# Designing a minibinder for a YafQ family toxin

Target, a type II toxin-antitoxin system YafQ family toxin from Weissella: MYEIKFSKRFLKDIDNLQFDFNLSQQEIRMAKNEIFDAVDMLAENGTLPAEYFDHELKERPWVGFNEFHVFSDLLVVYFRIDAKQRIRMVRIRNHSNLRQGEE

Starting binder, 72 residues: MVEETVKAFIEEAKNMSKKERKRIYRRYMNAAYSSIVKSNGGLPPSFKKLSPEDMALLLGLFSALEKLNAQQ

Backbone model:
């Protein structure tokens, strides 16, 4: 079981979902719930079901980070430190963020 | 089909503790998501492009969970 740490930027990305998508408040609450449920599965199992397409990122600045899809347009970035049994949740990305690699 | 699935979730979950209800919800949502991925050629669907039926299924399950939790 992994200890989960949430970066300040990850929490800001959660709070900004409504500005990045034209969704109802209920749809936003559902999206947040699905993101955190996926985080819980990752913490418990160290892996995610195949439908989440968890994969290692290969481009700067994200080399060594992992990314999974809650939906194809809701991307969650994390990295793990196996020596410490720790996962740090780093970012939530959307289509407009994919090309920039911004922090 | 959406009505039948959401009704089945409600019947299974309505007399359960909050913790057990969440487990049942997760099972239903995982099954719904897997079905949507399968019908989308094995790829994760776009949240913006979910069909009305698929969105109704996901929101129906989530809304039912919220209602049941509010009654506790």
């Amino acid at each position: 079981m992994y200890e989960i740490k949430f970066s300040k930027r990850f929490l800001k990305d959660i709070d900004n979902l409504q500005f990045d998508f034209n969704l109802s408040q209920q749809e936003i609450r559902m999206a947040k719930n699905e993101i955190f449920d996926a985080v819980d599965m990752l913490a418990e199992n160290g892996t995610l079901p195949a439908e989440y397409f968890d994969h290692e990122l290969k481009e700067r600045p994200w080399v060594g980070f992992n990314e999974f899809h809650v939906f194809s347009d809701l991307l969650v970035v994390y990295f793990r430190i196996d020596a410490k049994q720790r996962i740090r949740m780093v970012r939530i990305r959307n289509h407009s963020n994919l090309r920039q690699g911004e922090e | 089909m959406v009505e039948e699935t959401v009704k089945a979730f409600i019947e299974e979950a309505k007399n359960m503790s909050k913790k057990e209800r969440k487990r049942i919800y997760r099972r239903y949502m995982n099954a719904a998501y897997s079905s949507i991925v399968k019908s989308n050629g094995g790829l994760p669907p776009s949240f913006k492009k979910l069909s009305p039926e698929d969105m109704a299924l996901l929101l129906g399950l989530f809304s039912a969970l919220e209602k049941l939790n509010a009654q506790q």

The site includes a helical stretch of the target from Gln26 to Asp37, a patch around Glu51 and Phe53, and a strand and loop from His69 to Asp73. The binder meets it with its second and third helices and the loop between them. Every structure here, and every gain, loss or tie in binding, is computed rather than measured.

## Mutant 1

Problem: What happens when the binder takes Lys22 to Leu, Arg26 to Tyr and Leu43 to Met?

Solution: Predicted binding is much weaker, and no reliable complex emerges. Lys22 and Arg26, on the second helix, formed salt bridges with target Asp37, and Arg26 also with Glu34. Leu43 only grazed target Phe53. Losing both charges may matter, but the three effects cannot be separated.

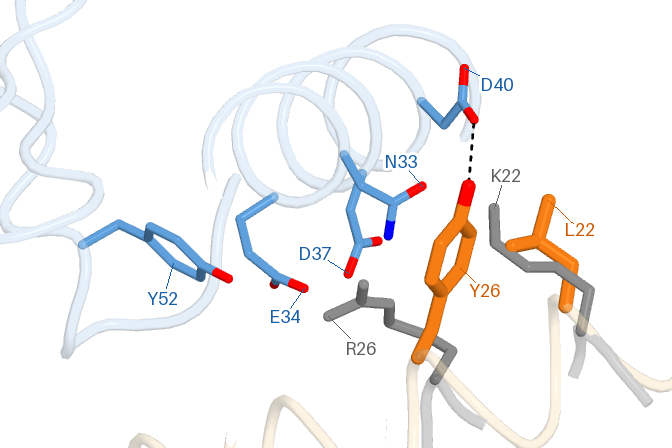
Arg26 to Tyr and Lys22 to Leu near target Glu34 and Asp37, with old side chains gray, new ones orange and target residues blue. In every panel, a dashed line is a polar contact in that particular model; the description keeps to bonds found in a majority of the models.

## Mutant 2

Problem: How do Lys22 to Ile, Pro44 to Val and Phe62 to Gly fare together?

Solution: The mutant is predicted to bind far worse, and its placement is uncertain. It gives up the salt bridge to target Asp37, a loop proline resting on target Phe53, His69 and Ser72, and a third-helix ring covering target Arg29, Met30 and Asn33. Any of these losses could contribute.

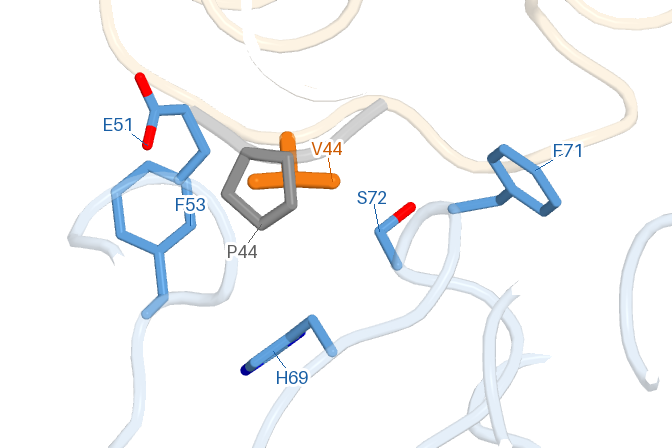
Pro44 to Val beside target Phe53, His69 and Ser72.

## Mutant 3

Problem: What does Ser46 to Asp do in the binder's loop?

Solution: Predicted binding is about the same. Serine hydrogen-bonded to target Asp73 and, through backbone, to Ser72. Aspartate bonds to Ser72 but puts a negative charge near Asp73, while binder Met29 loses its packing on target Glu34. The contacts do not explain why this costs so little. The starting design stays.

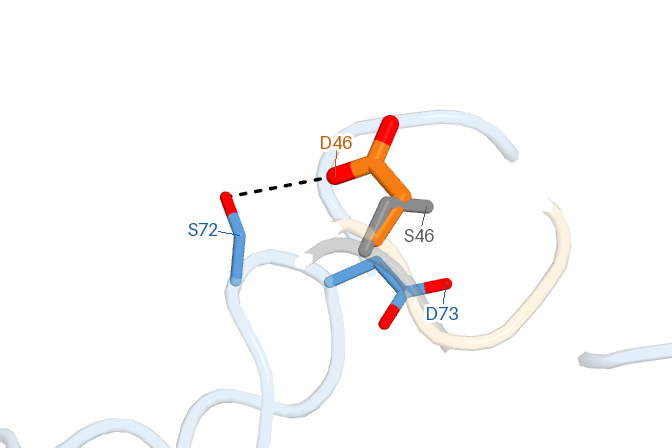
Ser46 to Asp beside target Ser72 and Asp73.

## Mutant 4

Problem: What is the effect of Phe62 to Leu in the third helix?

Solution: Predicted binding is much weaker, with no dependable pose. Phenylalanine lay against target Arg29, Met30 and Asn33. Leucine is also hydrophobic, so this surface probably needs the reach and flat face of the ring.

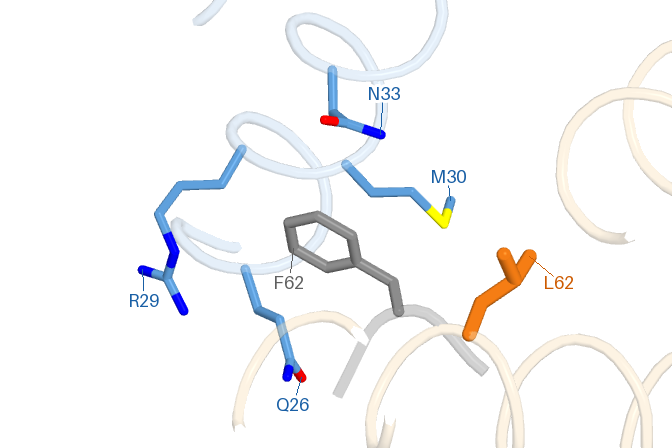
Phe62 to Leu, overlaid on the earlier pose, with target Arg29, Met30 and Asn33.

## Mutant 5

Problem: What follows from Arg26 to Pro, Phe47 to Arg and Phe62 to Gln?

Solution: This mutant is predicted to bind far worse and cannot be placed reliably. Proline removes salt bridges and tends to disrupt helices. Arginine brings charge to a loop position that packed against target Leu23, Glu27, Met30 and Phe71, and glutamine removes the ring at 62. No single cause is isolated.

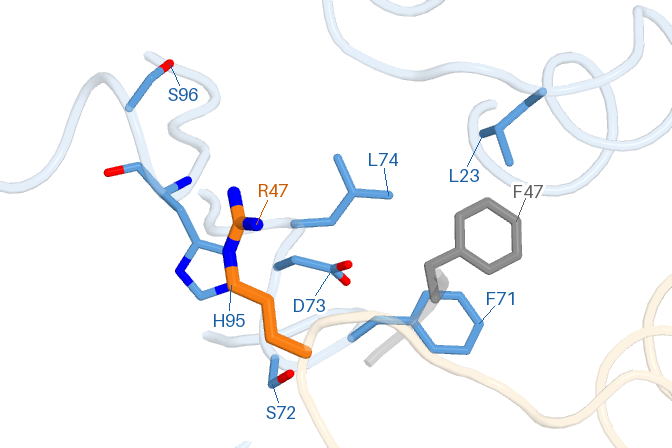
Phe47 to Arg, overlaid on the earlier pose, near target Leu23, Phe71 and Asp73.

## Mutant 6

Problem: How does Leu59 to Arg, in the third helix, affect binding?

Solution: It is predicted to bind worse. Leucine packed against target Gln26, Glu27 and Met30. Arginine instead makes a hydrogen bond to Gln26 and a salt bridge to Glu27, and binder Leu58 also loses contact with Met30. The polar gains apparently fail to repay the lost hydrophobic cover.

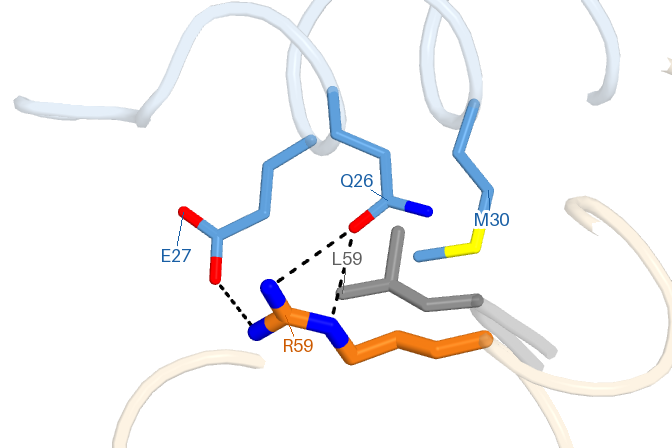
Leu59 to Arg beside target Gln26, Glu27 and Met30.

## Mutant 7

Problem: What comes of the charge reversal Glu66 to Lys?

Solution: Predicted binding is weaker. Glutamate, on the third helix, packed and formed a salt bridge with target Arg29, whereas lysine merely brushes Asn33. Elsewhere, binder Asn30 and Tyr33 gain contacts with target Tyr52, and binder Phe47 loses target Glu27. The broken charge pair is the likeliest cause.

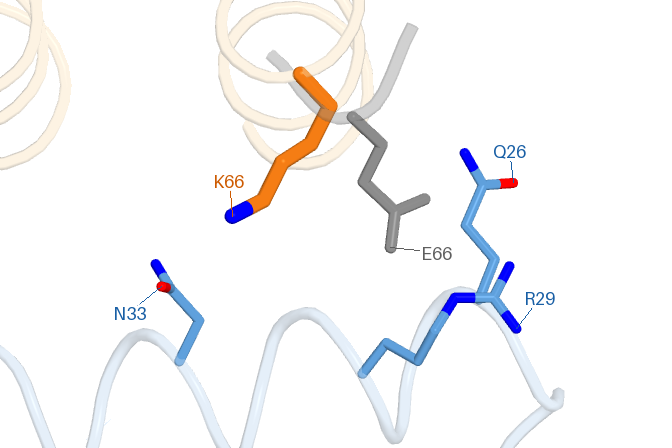
Glu66 to Lys near target Arg29 and Asn33.

## Mutant 8

Problem: How does the binder respond to Ser46 to Asn?

Solution: Predicted binding is essentially unchanged, so the starting design is kept. Asparagine retains the backbone hydrogen bond with target Ser72 and rests against Asp73 instead of bonding to it. Together with the aspartate result, this suggests that serine's bond to Asp73 is dispensable.

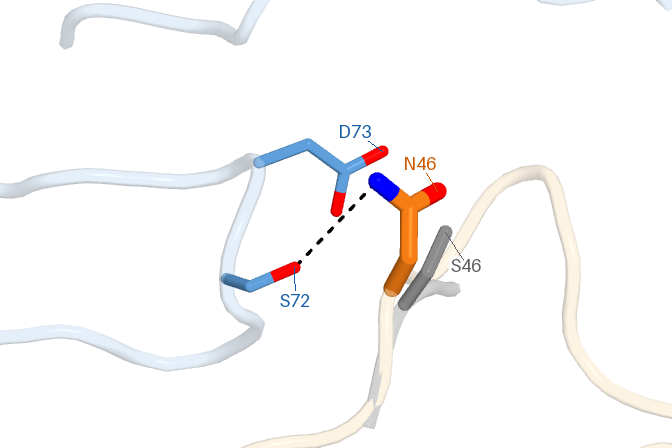
Ser46 to Asn beside target Ser72 and Asp73.

## Mutant 9

Problem: What results from pairing Arg26 to Gln with Phe62 to Leu?

Solution: The pair is predicted to bind much worse, with no trustworthy complex. Glutamine cannot make arginine's salt bridges to target Glu34 and Asp37. However, Phe62 to Leu caused a large drop alone, so this says little about glutamine.

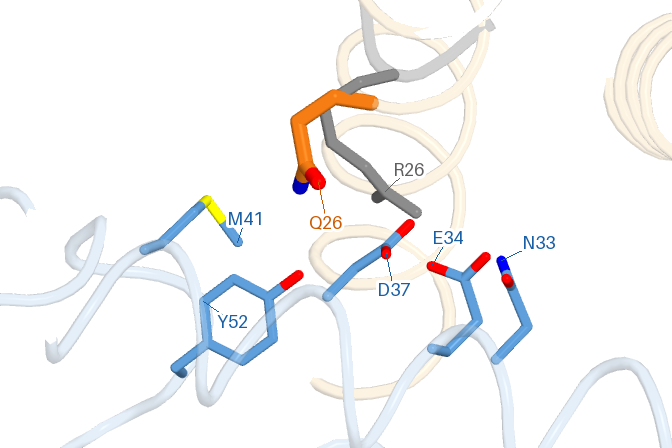
Arg26 to Gln, overlaid on the earlier pose, near target Glu34, Asp37 and Met41.

## Mutant 10

Problem: What does Arg26 to Tyr do alone?

Solution: Predicted binding is far weaker, and the pose is unresolved. A flexible, charged side chain that reached target Glu34 and Asp37 becomes a rigid ring, which may fit this acidic spot poorly. This replacement could by itself account for mutant 1.

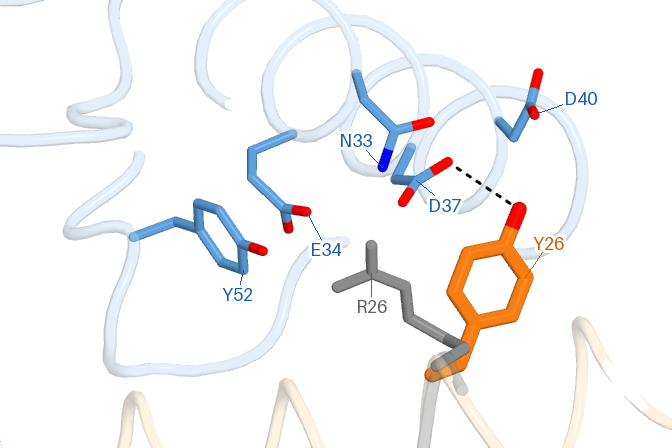
Arg26 to Tyr near target Glu34 and Asp37.

## Mutant 11

Problem: How does the binder fare with Tyr33 to Ala, Phe62 to Gly and Glu66 to Lys?

Solution: It is predicted to bind far worse, without a credible pose. Tyr33, on the second helix, packed against target Glu51 and Phe71. That ring goes along with Phe62 and the salt bridge to target Arg29, so alanine's own effect is unknown.

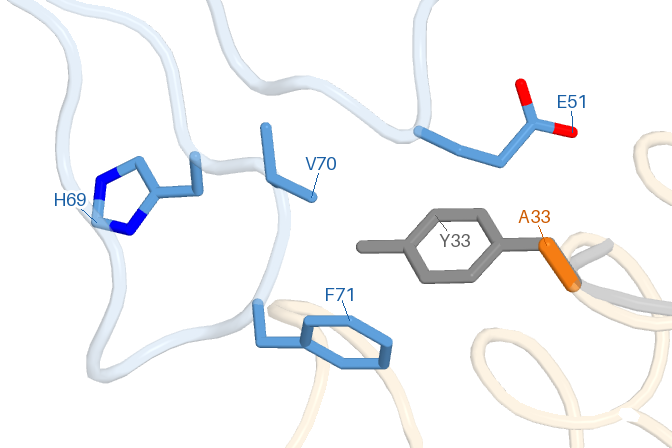
Tyr33 to Ala, overlaid on the earlier pose, near target Glu51 and Phe71.

## Mutant 12

Problem: What happens with Met29 to Leu in the second helix?

Solution: Predicted binding is much weaker, and the binder's position is uncertain. Methionine packed against target Glu34, yet mutant 3 lost that contact at little cost. The contact therefore does not explain the drop; branched leucine may fit badly where a slender chain sat.

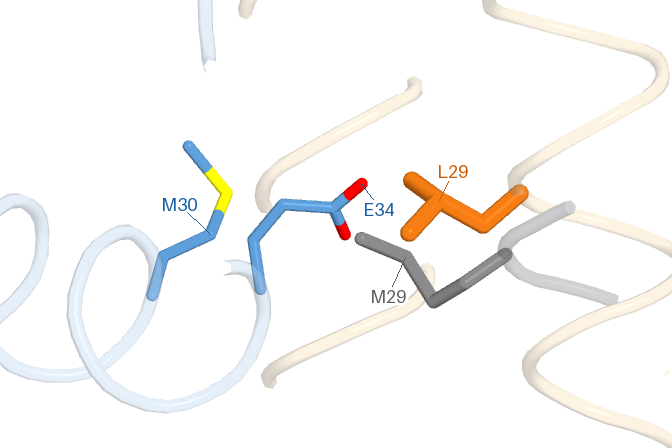
Met29 to Leu beside target Met30 and Glu34.

## Mutant 13

Problem: What results from pairing Arg26 to Gln with Phe47 to Leu?

Solution: The pair is predicted to bind better and becomes the best design so far. Glutamine trades the salt bridges for a hydrogen bond to target Asp37 and still packs against it, so charge at 26 appears optional. Leu47 keeps target Leu23, Phe71 and the backbone bond to Asp73, exchanging Glu27 and Met30 for Phe21. Leucine may suit this hydrophobic patch, but neither replacement can be credited alone.

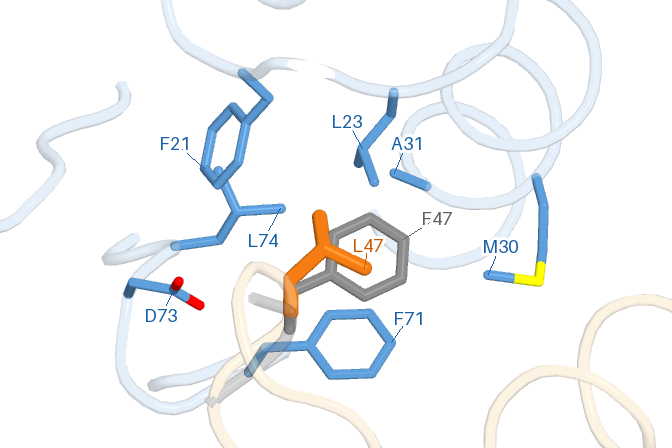
Phe47 to Leu among target Phe21, Leu23 and Phe71.

## Mutant 14

Problem: With Gln26 and Leu47 carried forward, what does Phe62 to Leu do?

Solution: Predicted binding is far weaker than for the best design so far, with no reliable pose. The ring here covered target Gln26 as well as Arg29, Met30 and Asn33. Leucine seems too small in either background.

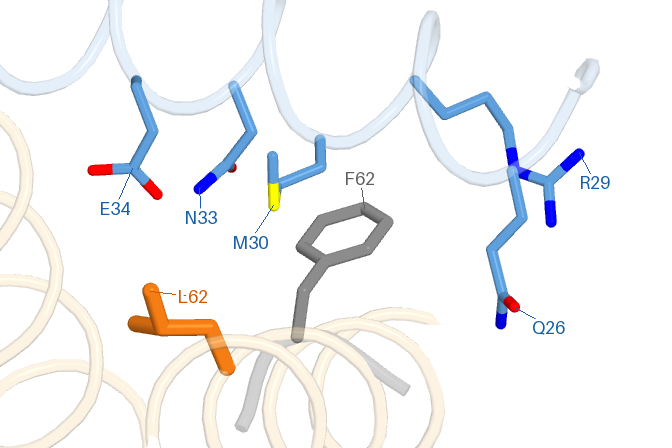
Phe62 to Leu, overlaid on the earlier pose, with target Gln26, Arg29, Met30 and Asn33.

## Mutant 15

Problem: How do the loop replacements Ser46 to Phe and Lys48 to Val fare?

Solution: They are predicted to make binding much weaker, leaving the complex uncertain. Ser46 bonded to target Ser72 and Asp73. Lys48 packed on target Phe21 and bonded to Ser96 and, through backbone, Asp73. A bulky ring or a branched valine might disturb this network; their effects are not separated.

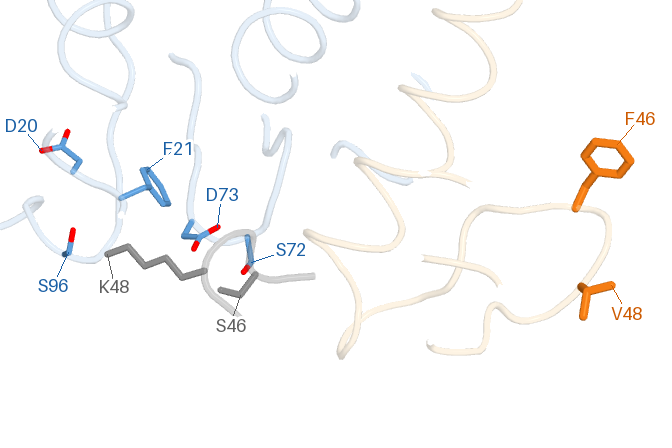
Ser46 to Phe and Lys48 to Val, overlaid on the earlier pose, near target Phe21, Ser72 and Asp73.

## Mutant 16

Problem: What is the effect of Asn30 to Leu in the second helix?

Solution: Predicted binding is stronger, and Leu30 joins the best design so far. Asparagine hardly reached target Tyr52, whereas leucine packs against Pro49 and Glu51. A nonpolar side chain probably makes better use of the proline ring and glutamate's carbon chain.

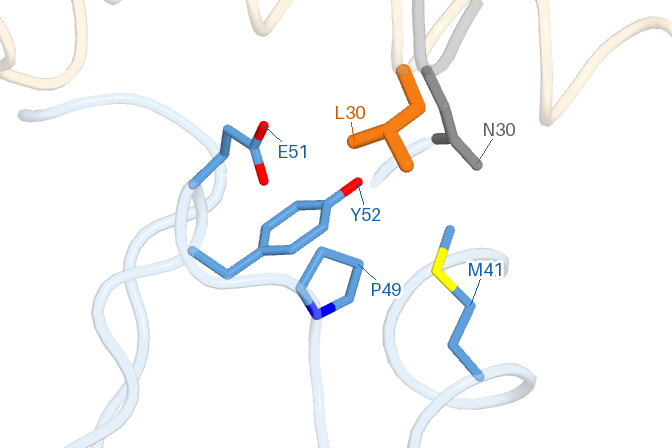
Asn30 to Leu near target Pro49, Glu51 and Tyr52.

## Mutant 17

Problem: What follows from Tyr33 to Met, Val37 to Ile and Ser63 to Asn?

Solution: The mutant is predicted to bind better, and all three are kept. Met33 retains target Phe71 but gives up tyrosine's contacts with Glu51 and Val70, including a hydrogen bond to Val70's backbone. The larger Ile37 adds target Glu51 to valine's contact with Phe53. On the third helix, Asn63 keeps the hydrogen bond to target Gln26 and adds packing. A closer fit may explain the gain, which belongs to the three together.

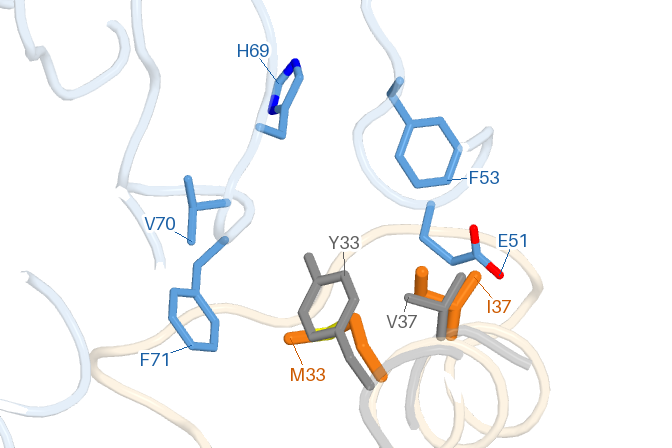
Tyr33 to Met and Val37 to Ile near target Glu51, Phe53 and Phe71.

## The final design

Mutant 17 is the best overall: MVEETVKAFIEEAKNMSKKERKRIYQRYMLAAMSSIIKSNGGLPPSLKKLSPEDMALLLGLFNALEKLNAQQ

It carries Gln26, Leu30, Met33, Ile37, Leu47 and Asn63, and is predicted to bind far better than the starting design, with a confidently modelled interface.

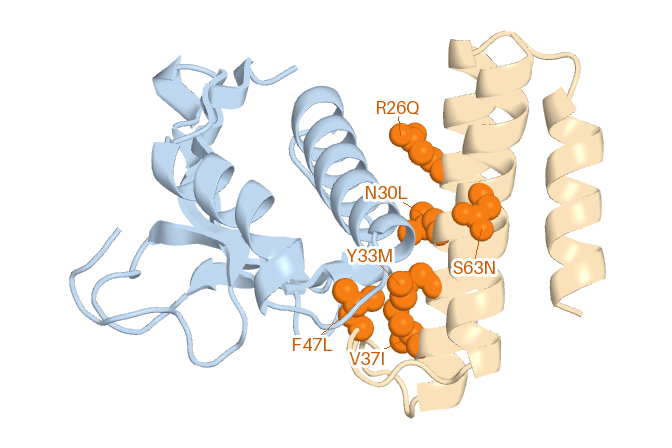
The final complex, with the target pale blue, the binder pale orange and side chains that differ from the start as orange spheres.

## What the target wants

On the binder's third helix, the predictions favor Phe62 and Leu59 over the surface around target Met30, with acidic Glu66 facing target Arg29. On the second helix, they favor slender Met29 and nonpolar Leu30 against target Pro49 and Glu51. Met33, Ile37 and Asn63 are favored as a set, and Gln26 and Leu47 as a pair. Binder Lys22 keeps its salt bridge to target Asp37, though it was never tested alone.

The binder's loop holds target Ser72 and Asp73 largely through backbone hydrogen bonds, and position 46 accepts serine, aspartate or asparagine. The predictions argue against losing the ring at 62, arginine at 59, lysine at 66, tyrosine at 26, leucine at 29, and the combination of Phe46 with Val48.